Designing an antibody against an AsnC-like helix-turn-helix protein

How can an antibody grip a surface where oily side chains sit among charges of both signs? This site on an AsnC-like helix-turn-helix protein from Hyphomicrobiales spans helices, strands and loops, and a binder must cover its nonpolar parts without leaving buried charges unpaired. All structures and binding effects described here are computed predictions, not measurements.

Target: MEFRYHPVRVRETREGTRFRIGRLTAIYSGDAEDVSHLVDRTYDYASPRELRWHLAERFAMPVAAVTLSGL

Starting antibody Fv: VH: QVQLVQSGAEVKKPGSSVKVSCKASGGTFSDAPYSWVRQAPGQGLEYLGYINALFGNTNYNEKFKGRVTITADKSTSTAYMELSSLRSEDTAVYYCARSQVGPRNPYGPFGVWGQGTMVTVSS VL: DVVMTQSPLSLPVTLGQPASISCRSSQSLDDEFGRRYLNWFQQRPGQSPRRLIYKVSNRSSGVPDRFSGSGSGTDFTLKISRVEAEDVGVYYCMQDLNFLATFGQGTKLEIK

The two are predicted to dock like this:
């Protein structure tokens, strides 16, 4: 499962990039679907890795099955 | 709030199949996965698997050895669980469950449950 | 498979007294971000299960504050500060670390 995200409120810290989700798109079977309403867009993610784990939990799939692409 | 309403009780013979339905109302059908849990009489809860109604991907408890199939129909807002090659040990109440979803709702499993469907397997 | 072990399996309690239920997992339920994938459910006689607690300590909507959860790693506890007659039922812990959930055996709470 591929997700493309548009980060907003991006900040660089010594622990990495922090950001919120402005838009989130799921890519499956050649289709693209906006799924931004299915995540908490007020949450400050500490990294894309944290987002990956969050999406795995949210959509009930193995974390290894989640692929991210930042915009 | 989302509500889940399941199909009625069924009596089946060994070796046959059963398909239980779980209709969602009062929310958006595709915004959460649908899980199936069963409970044999006097026993605990046993997880069967789930479907992501948005993406159609599934995952199943290996214990059921490919006997379980979980599907979803967006047009009727209904999830289904089919269990084949029924045995007497499959006599149980079958529940569907999903998480609550929304940008300000907490993420968490099985926040909403159906009323259960009794499936009795007997000769 | 993550095995969930509850104790006690039977819990008779006097009305108004506290109750405590233990749950242990065969592996840590923590992730690297400090999230802990342990949940509690209540099943009253003749009813569907109801989620009480998710992610160890977060009460579901409508759950009274006499219910609380704690723990980390492999050891978790559900507490009821004062048992009421409506609390009779079976309590289950459940892990969802790897999305394929497993339940504990259940703890039957009864009023003695």
């Amino acid at each position: 499962m591929e997700f493309r995200y548009h980060p907003v409120r991006v900040r660089e810290t010594r622990e990495g990039t922090r950001f919120r989700i402005g838009r989130l798109t799921a890519i499956y079977s050649g289709d693209a679907e906006d799924v931004s309403h299915l995540v908490d867009r007020t949450y400050d993610y500490a990294s894309p890795r944290e987002l990956r784990w969050h999406l795995a939990e949210r959509f009930a799939m193995p974390v290894a099955a989640v692929t991210l692409s930042g915009l | 709030q989302v509500q889940l309403v399941q199909s009625g009780a069924e009596v089946k013979k060994p070796g046959s199949s059963v398909k239980v339905s779980c209709k969602a109302s009062g929310g958006t059908f595709s915004d959460a996965p649908y899980s199936w849990v069963r409970q044999a009489p006097g026993q605990g809860l046993e997880y069967l698997g789930y479907i992501n109604a948005l993406f159609g991907n599934t995952n199943y408890n290996e214990k059921f050895k490919g006997r379980v199939t979980i599907t979803a129909d967006k047009s009727t807002s209904t999830a289904y669980m089919e269990l084949s090659s029924l045995r007497s040990e499959d006599t149980a109440v079958y529940y569907c469950a999903r998480s609550q979803v929304g940008p300000r709702n907490p993420y968490g499993p099985f926040g909403v449950w159906g009323q259960g469907t009794m499936v009795t397997v007997s000769s | 498979d993550v095995v969930m072990t509850q104790s006690p399996l039977s819990l008779p309690v006097t009305l108004g007294q506290p109750a405590s239920i233990s749950c242990r997992s065969s592996q840590s339920l923590d992730d690297e971000f400090g999230r802990r994938y342990l949940n509690w459910f209540q099943q009253r006689p003749g009813q569907s299960p109801r989620r009480l607690i998710y992610k160890v300590s977060n009460r579901s909507s409508g759950v009274p504050d006499r219910f609380s959860g704690s723990g980390s790693g492999t050891d978790f506890t559900l507490k009821i500060s004062r048992v009421e007659a409506e609390d009779v039922g079976v309590y289950y812990c459940m892990q969802d670390l790897n999305f394929l959930a497993t339940f504990g055996q259940g703890t039957k709470l009864e009023i003695k």

Numbering runs sequentially along each chain. In the starting model, heavy-chain CDR-H2 meets the target's strands and its F59 to M61 stretch, while the light chain faces the helix bearing target R49, W53 and E57. Each trial modifies the baseline, meaning the best design so far.

1. Q: What comes of combining heavy-chain N57M and Y107N with light-chain F99I? Heavy-chain N57 grazes target M1 and M61, Y107 rests on target H54 and R58, and light-chain F99 lies against target A60 and M61.

A: Predicted binding is about the same, so the baseline stays. The new methionine packs against target M1, Y28 and M61, and the isoleucine adds target P62. Heavy-chain N107 has no lasting contact, but its neighbours R104 and N105 engage target D40 and R58, respectively. Gains and losses may cancel.

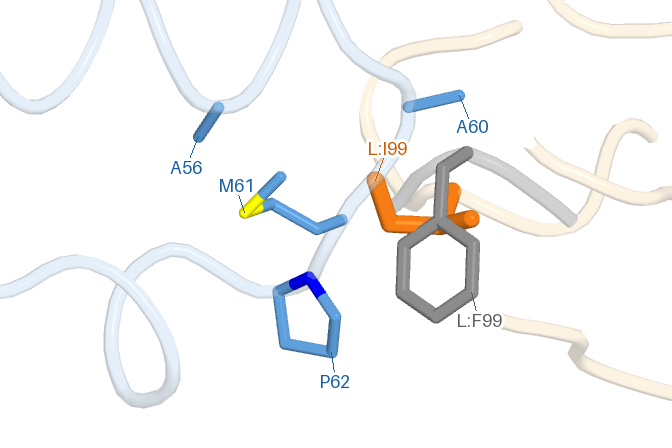
Light-chain F99I, with the old side chain gray, the new one orange, and target A56, A60, M61 and P62 blue. Dashes in these pictures mark polar contacts in a single prediction; the text counts only contacts that most of the models share.

2. Q: How does heavy-chain Y107S fare with light-chain F33Y and F99Y? The original side chains contact, respectively, target H54 and R58; target R49, E50 and W53; and target A60 and M61.

A: Predicted binding is weaker, and the mutations are dropped. The complex cannot be modelled reliably, so contacts do not reveal which change is responsible.

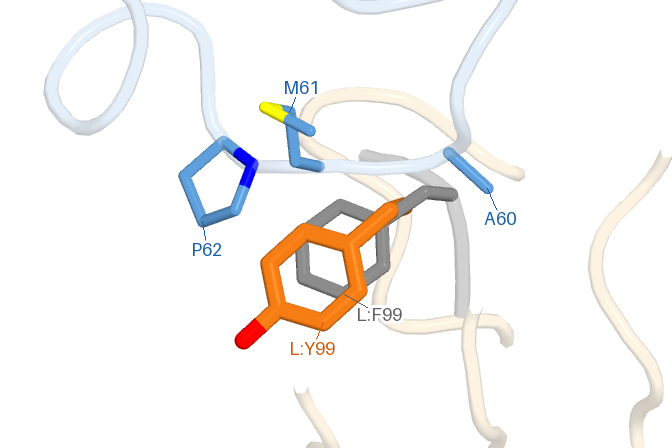
Light-chain F99Y beside target A60, M61 and P62.

3. Q: What does heavy-chain F55N do? This CDR-H2 phenylalanine sits among target M1, F3, A26, Y28, F59 and M61.

A: It gives weaker predicted binding, so phenylalanine stays. No dependable pose emerges, but a small polar amide is probably a poor substitute for a ring in such nonpolar surroundings.

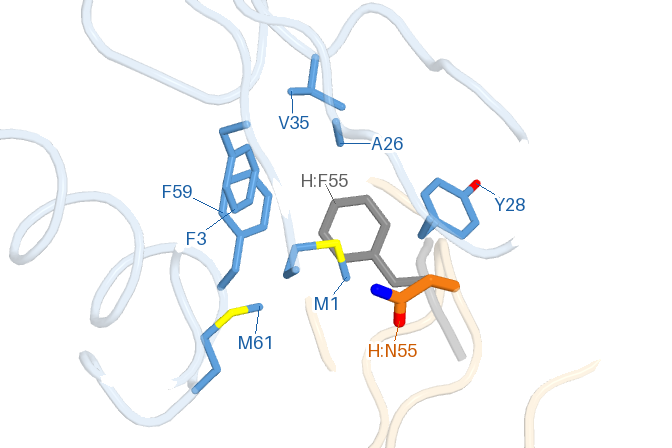
Heavy-chain F55N overlaid on the baseline pose, among target M1, F3, A26, Y28, F59 and M61.

4. Q: What about heavy-chain G102H, at a CDR-H3 glycine with no persistent target contact?

A: Predicted binding is essentially unchanged, and the baseline stands. Histidine finds no steady partner either, suggesting that the loop has room for a side chain but little use for this one.

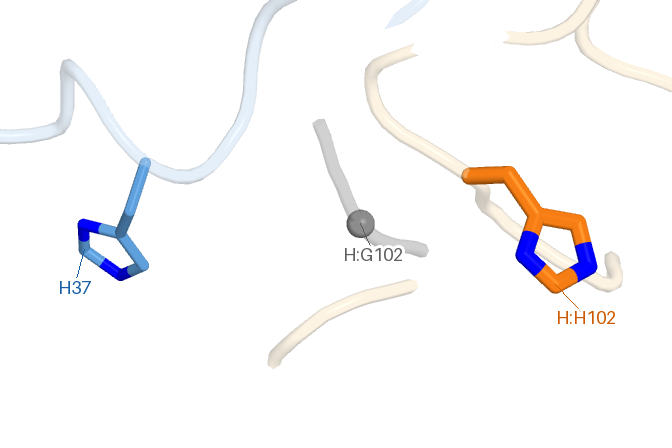
Heavy-chain G102H near target H37.

5. Q: What follows from heavy-chain N52L and Y107R plus light-chain F99G? The asparagine hydrogen-bonds to the backbone of target F59, the tyrosine touches target H54 and R58, and the phenylalanine covers target A60 and M61.

A: Predicted binding is stronger, and all three mutations enter the baseline. Leucine packs against target F59, arginine has no steady contact in this model, and glycine only brushes target A60 and M61. Heavy-chain F55 trades target F3 and F59 for target D31 and E33, while heavy-chain N57 reaches target Y28. Leucine may suit the nonpolar patch, or removing a ring may let the antibody settle differently, but no single mutation can take the credit.

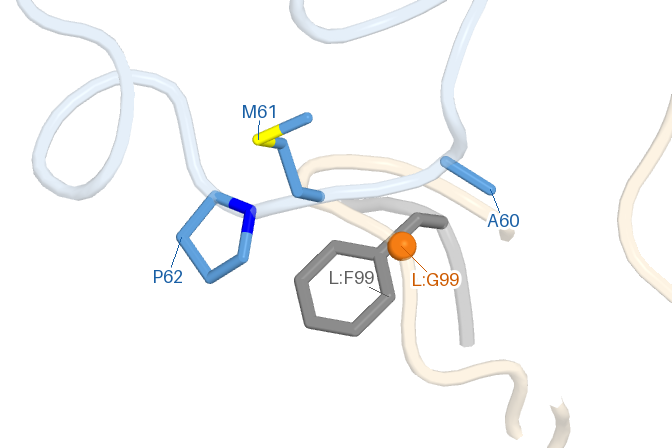
Light-chain F99G beside target A60, M61 and P62.

6. Q: How do heavy-chain L52I and L54Y perform with light-chain K55V? The leucines contact target F59 and E33, respectively, and the CDR-L2 lysine forms a salt bridge with target E57.

A: Predicted binding is much weaker, and none is kept. There is no trustworthy pose to inspect. Valine cannot form the salt bridge, and the reshaped CDR-H2 side chains may fit poorly, but these effects cannot be separated.

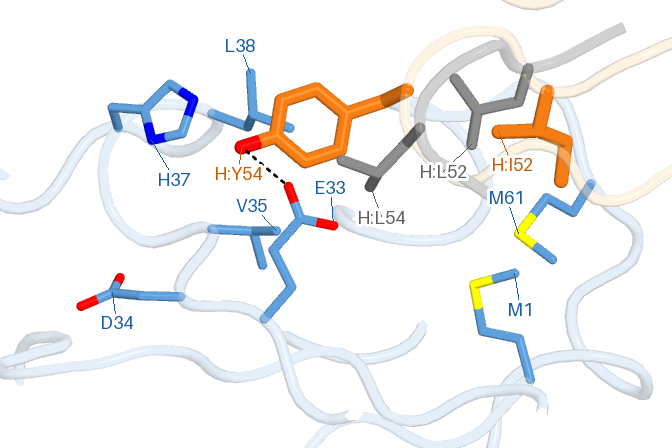
Heavy-chain L54Y and L52I near target M1, E33, V35, L38 and M61.

7. Q: What is the effect of heavy-chain V101G, where the CDR-H3 valine makes no regular contact with the target?

A: The variant has weaker predicted binding, so valine remains. Glycine also lacks a partner, while heavy-chain F55 shifts from target D31 and E33 to target V35. Added loop flexibility is a possible cause.

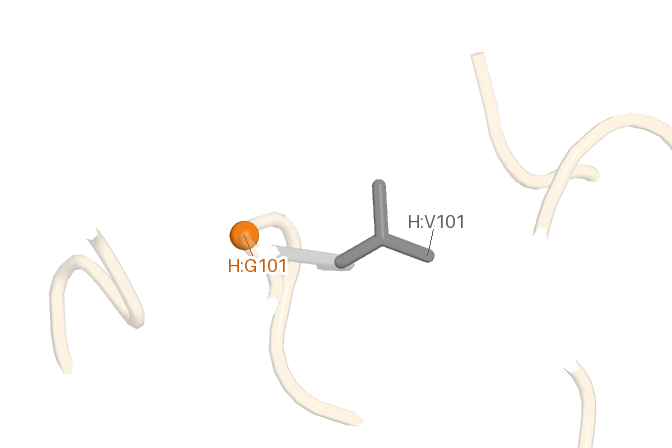
Heavy-chain V101G, with no target residue near enough to draw.

8. Q: And heavy-chain S99G, at a CDR-H3 serine that likewise has no steady target contact?

A: Predicted binding comes out weaker, and serine is retained. Glycine stays clear of the target, but contacts move elsewhere. Heavy-chain F55 exchanges target D31 and E33 for V35 and F59, heavy-chain D31 gains target L38, and light-chain R35 loses target H54. Serine may help by supporting the loop's shape.

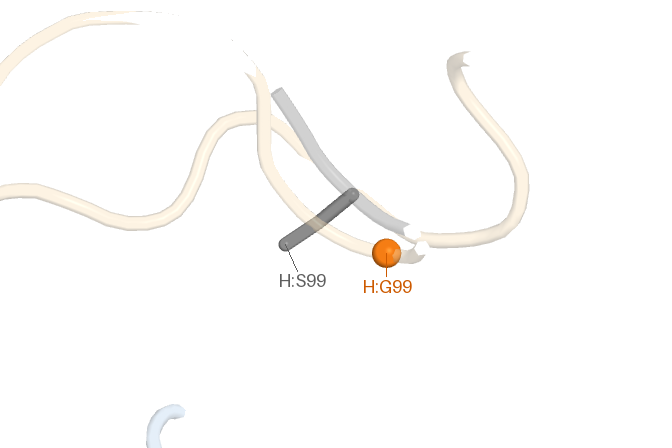
Heavy-chain S99G, with no target residue in drawing range.

9. Q: What happens with heavy-chain F55D? In the baseline, the ring lies against target M1, A26, I27, Y28, D31 and E33.

A: Far weaker predicted binding rules it out, and no reliable pose is found. Aspartate, like asparagine, probably forfeits the ring's broad packing, and its charge may also repel target D31 and E33.

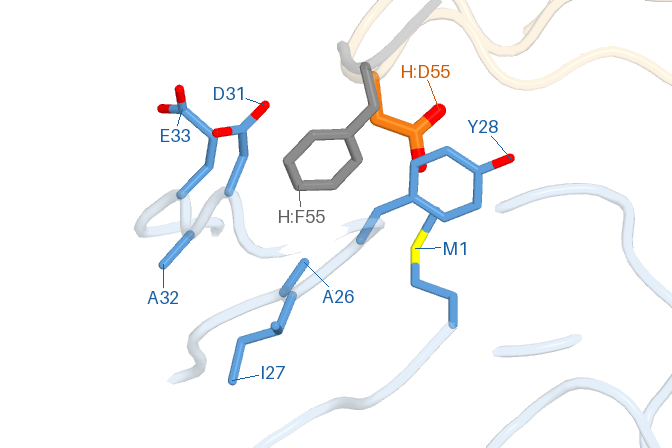
Heavy-chain F55D overlaid on the baseline pose, near target M1, A26, I27, Y28, D31 and E33.

10. Q: What do heavy-chain Y50F, L54W and F55R do together? The tyrosine touches target A60 and hydrogen-bonds to its backbone, the leucine meets target E33, and the phenylalanine covers the patch around target Y28.

A: They make predicted binding much weaker and are discarded. The antibody's placement is uncertain. A lost hydroxyl, a bulky tryptophan and a charge replacing the ring could each contribute.

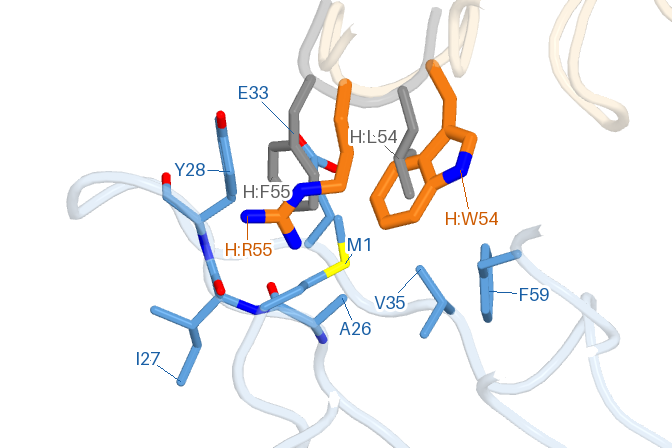
Heavy-chain F55R and L54W overlaid on the baseline pose, near target M1, Y28, E33, V35 and F59.

11. Q: How does heavy-chain R104N turn out, given that this CDR-H3 arginine rests against target D40?

A: Predicted binding holds roughly level, leaving the baseline in place. Asparagine also touches target D40, so a positive charge seems dispensable here.

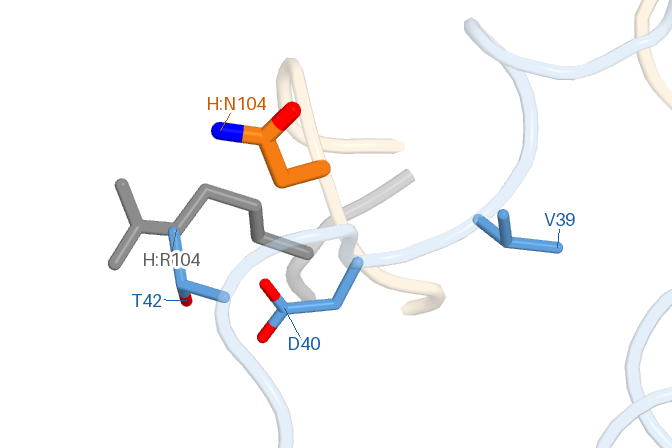
Heavy-chain R104N beside target V39, D40 and T42.

12. Q: What results from light-chain R35V? This CDR-L1 arginine lies along target W53 and H54, hydrogen-bonds to the W53 backbone and forms a salt bridge with target E57.

A: Predicted binding is far weaker, so arginine stays. No convincing pose is available, but short, nonpolar valine cannot supply those polar bonds, which may explain part of the loss.

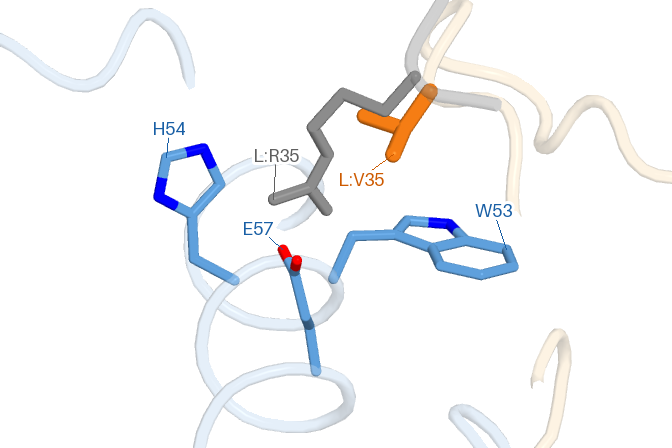
Light-chain R35V overlaid on the baseline pose, beside target W53, H54 and E57.

13. Q: What about heavy-chain L54T, at the CDR-H2 leucine that leans on target E33?

A: This mutation alone leaves predicted binding much weaker and is rejected. The pose is unresolved, though shorter, more polar threonine plausibly loses the packing that leucine provides.

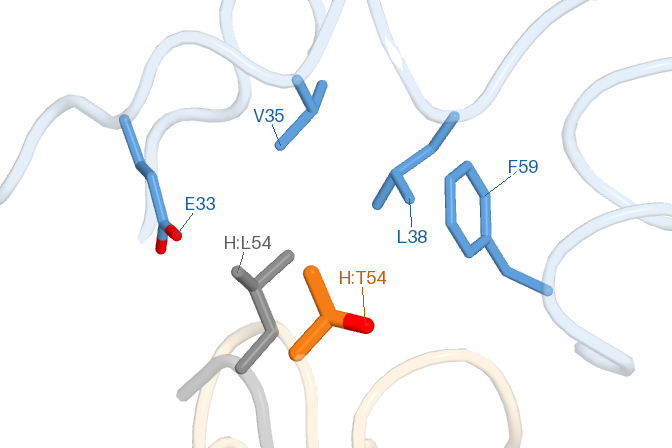
Heavy-chain L54T near target E33, V35, L38 and F59.

14. Q: How does heavy-chain P33Y combine with light-chain R35E and N98L? The CDR-H1 proline contacts target F59 and A60, and the arginine engages target W53, H54 and E57. The CDR-L3 asparagine touches target P62 and hydrogen-bonds to the backbone of target V63.

A: Predicted binding is weaker, and the baseline holds. Tyrosine retains only target A60, and neither new light-chain residue makes steady contact. Light-chain D31 and L97 lose target W53. Heavy-chain D31 moves from target R58 to H37 and L38, and heavy-chain V101 also reaches target L38. Repulsion between the new glutamate and target E57 may contribute, though the contacts leave unclear why this loss is smaller than with R35V alone.

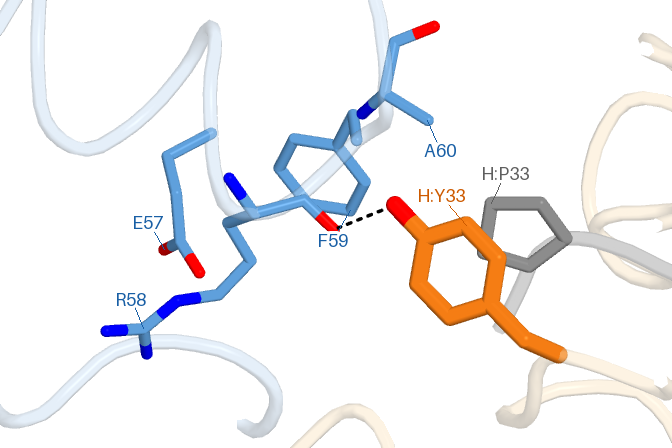
Heavy-chain P33Y beside target E57, R58, F59 and A60.

15. Q: What does heavy-chain P33N do alone, replacing the proline that sits against target F59 and A60?

A: It yields stronger predicted binding and joins the baseline. Asparagine only skims those residues. Heavy-chain D31 swaps its backbone hydrogen bond to target R58 for a bond to target H37, and both it and heavy-chain V101 now touch target L38. Packing is lost between heavy-chain Y50 and target A60, and between heavy-chain R104 and target D40. Replacing proline may let CDR-H1 resettle, although the same new contacts appeared in trial 14 without a net benefit.

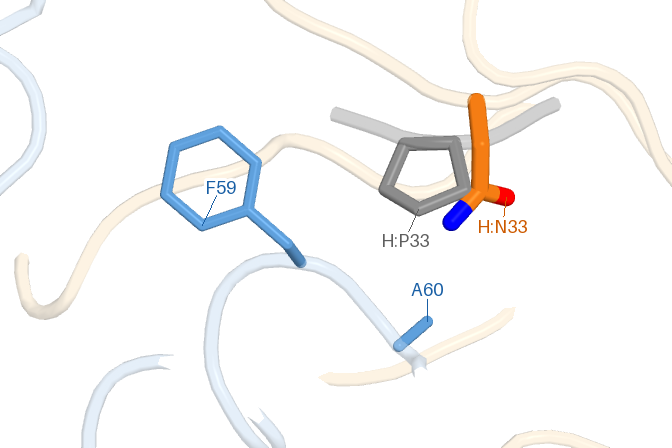
Heavy-chain P33N beside target F59 and A60.

16. Q: What comes of heavy-chain Q100E, at a CDR-H3 glutamine without a lasting target contact?

A: Predicted binding becomes stronger, and the mutation is kept. Glutamate has no steady target contact itself, but heavy-chain N105 and the backbone of heavy-chain R104 gain hydrogen bonds to target R58. Target D40 loses its packing with heavy-chain P103 and its salt bridge with heavy-chain R104. The new charge may act indirectly, favoring a loop shape that faces target R58.

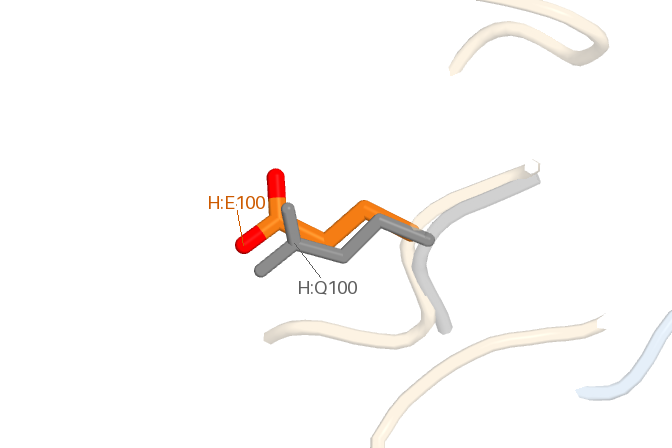
Heavy-chain Q100E, with no target residue close enough to show.

The best design comes from trial 16 and carries heavy-chain P33N, N52L, Q100E and Y107R with light-chain F99G. Its predicted binding is much stronger than that of the starting antibody, and its interface is modelled with moderate confidence.

Final design: VH: QVQLVQSGAEVKKPGSSVKVSCKASGGTFSDANYSWVRQAPGQGLEYLGYILALFGNTNYNEKFKGRVTITADKSTSTAYMELSSLRSEDTAVYYCARSEVGPRNPRGPFGVWGQGTMVTVSS VL: DVVMTQSPLSLPVTLGQPASISCRSSQSLDDEFGRRYLNWFQQRPGQSPRRLIYKVSNRSSGVPDRFSGSGSGTDFTLKISRVEAEDVGVYYCMQDLNGLATFGQGTKLEIK

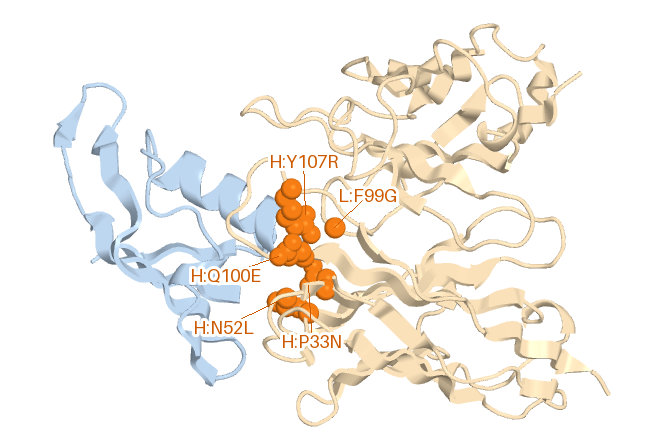
The final complex, with the target pale blue, the antibody pale orange and side chains that differ from the start as orange spheres.

What does this target want? The predictions favor nonpolar side chains in heavy-chain CDR-H2: the F55 ring over target M1, A26, I27 and Y28, and L54 against target E33. Small polar replacements at either position are best avoided. Heavy-chain L52 packs against target M1 and F59, and heavy-chain Y50 bonds to the backbone of target A60, though neither was changed alone.

Along the helix, the models favor complementary charges. Target E57 forms salt bridges with light-chain K55 and, in the final model, heavy-chain R107. Light-chain R35 also lies against it and is best left as arginine. Light-chain E32 pairs with target R49, while the light-chain F33 ring covers target R49, E50 and W53.

Finally, the predictions reward residues that seem to position the loops. Heavy-chain N33 and E100 help with little direct contact, accompanied by new hydrogen bonds from their neighbours to target H37 and R58. Glycine at heavy-chain positions 99 and 101 is disfavored, perhaps because it leaves CDR-H3 too loose.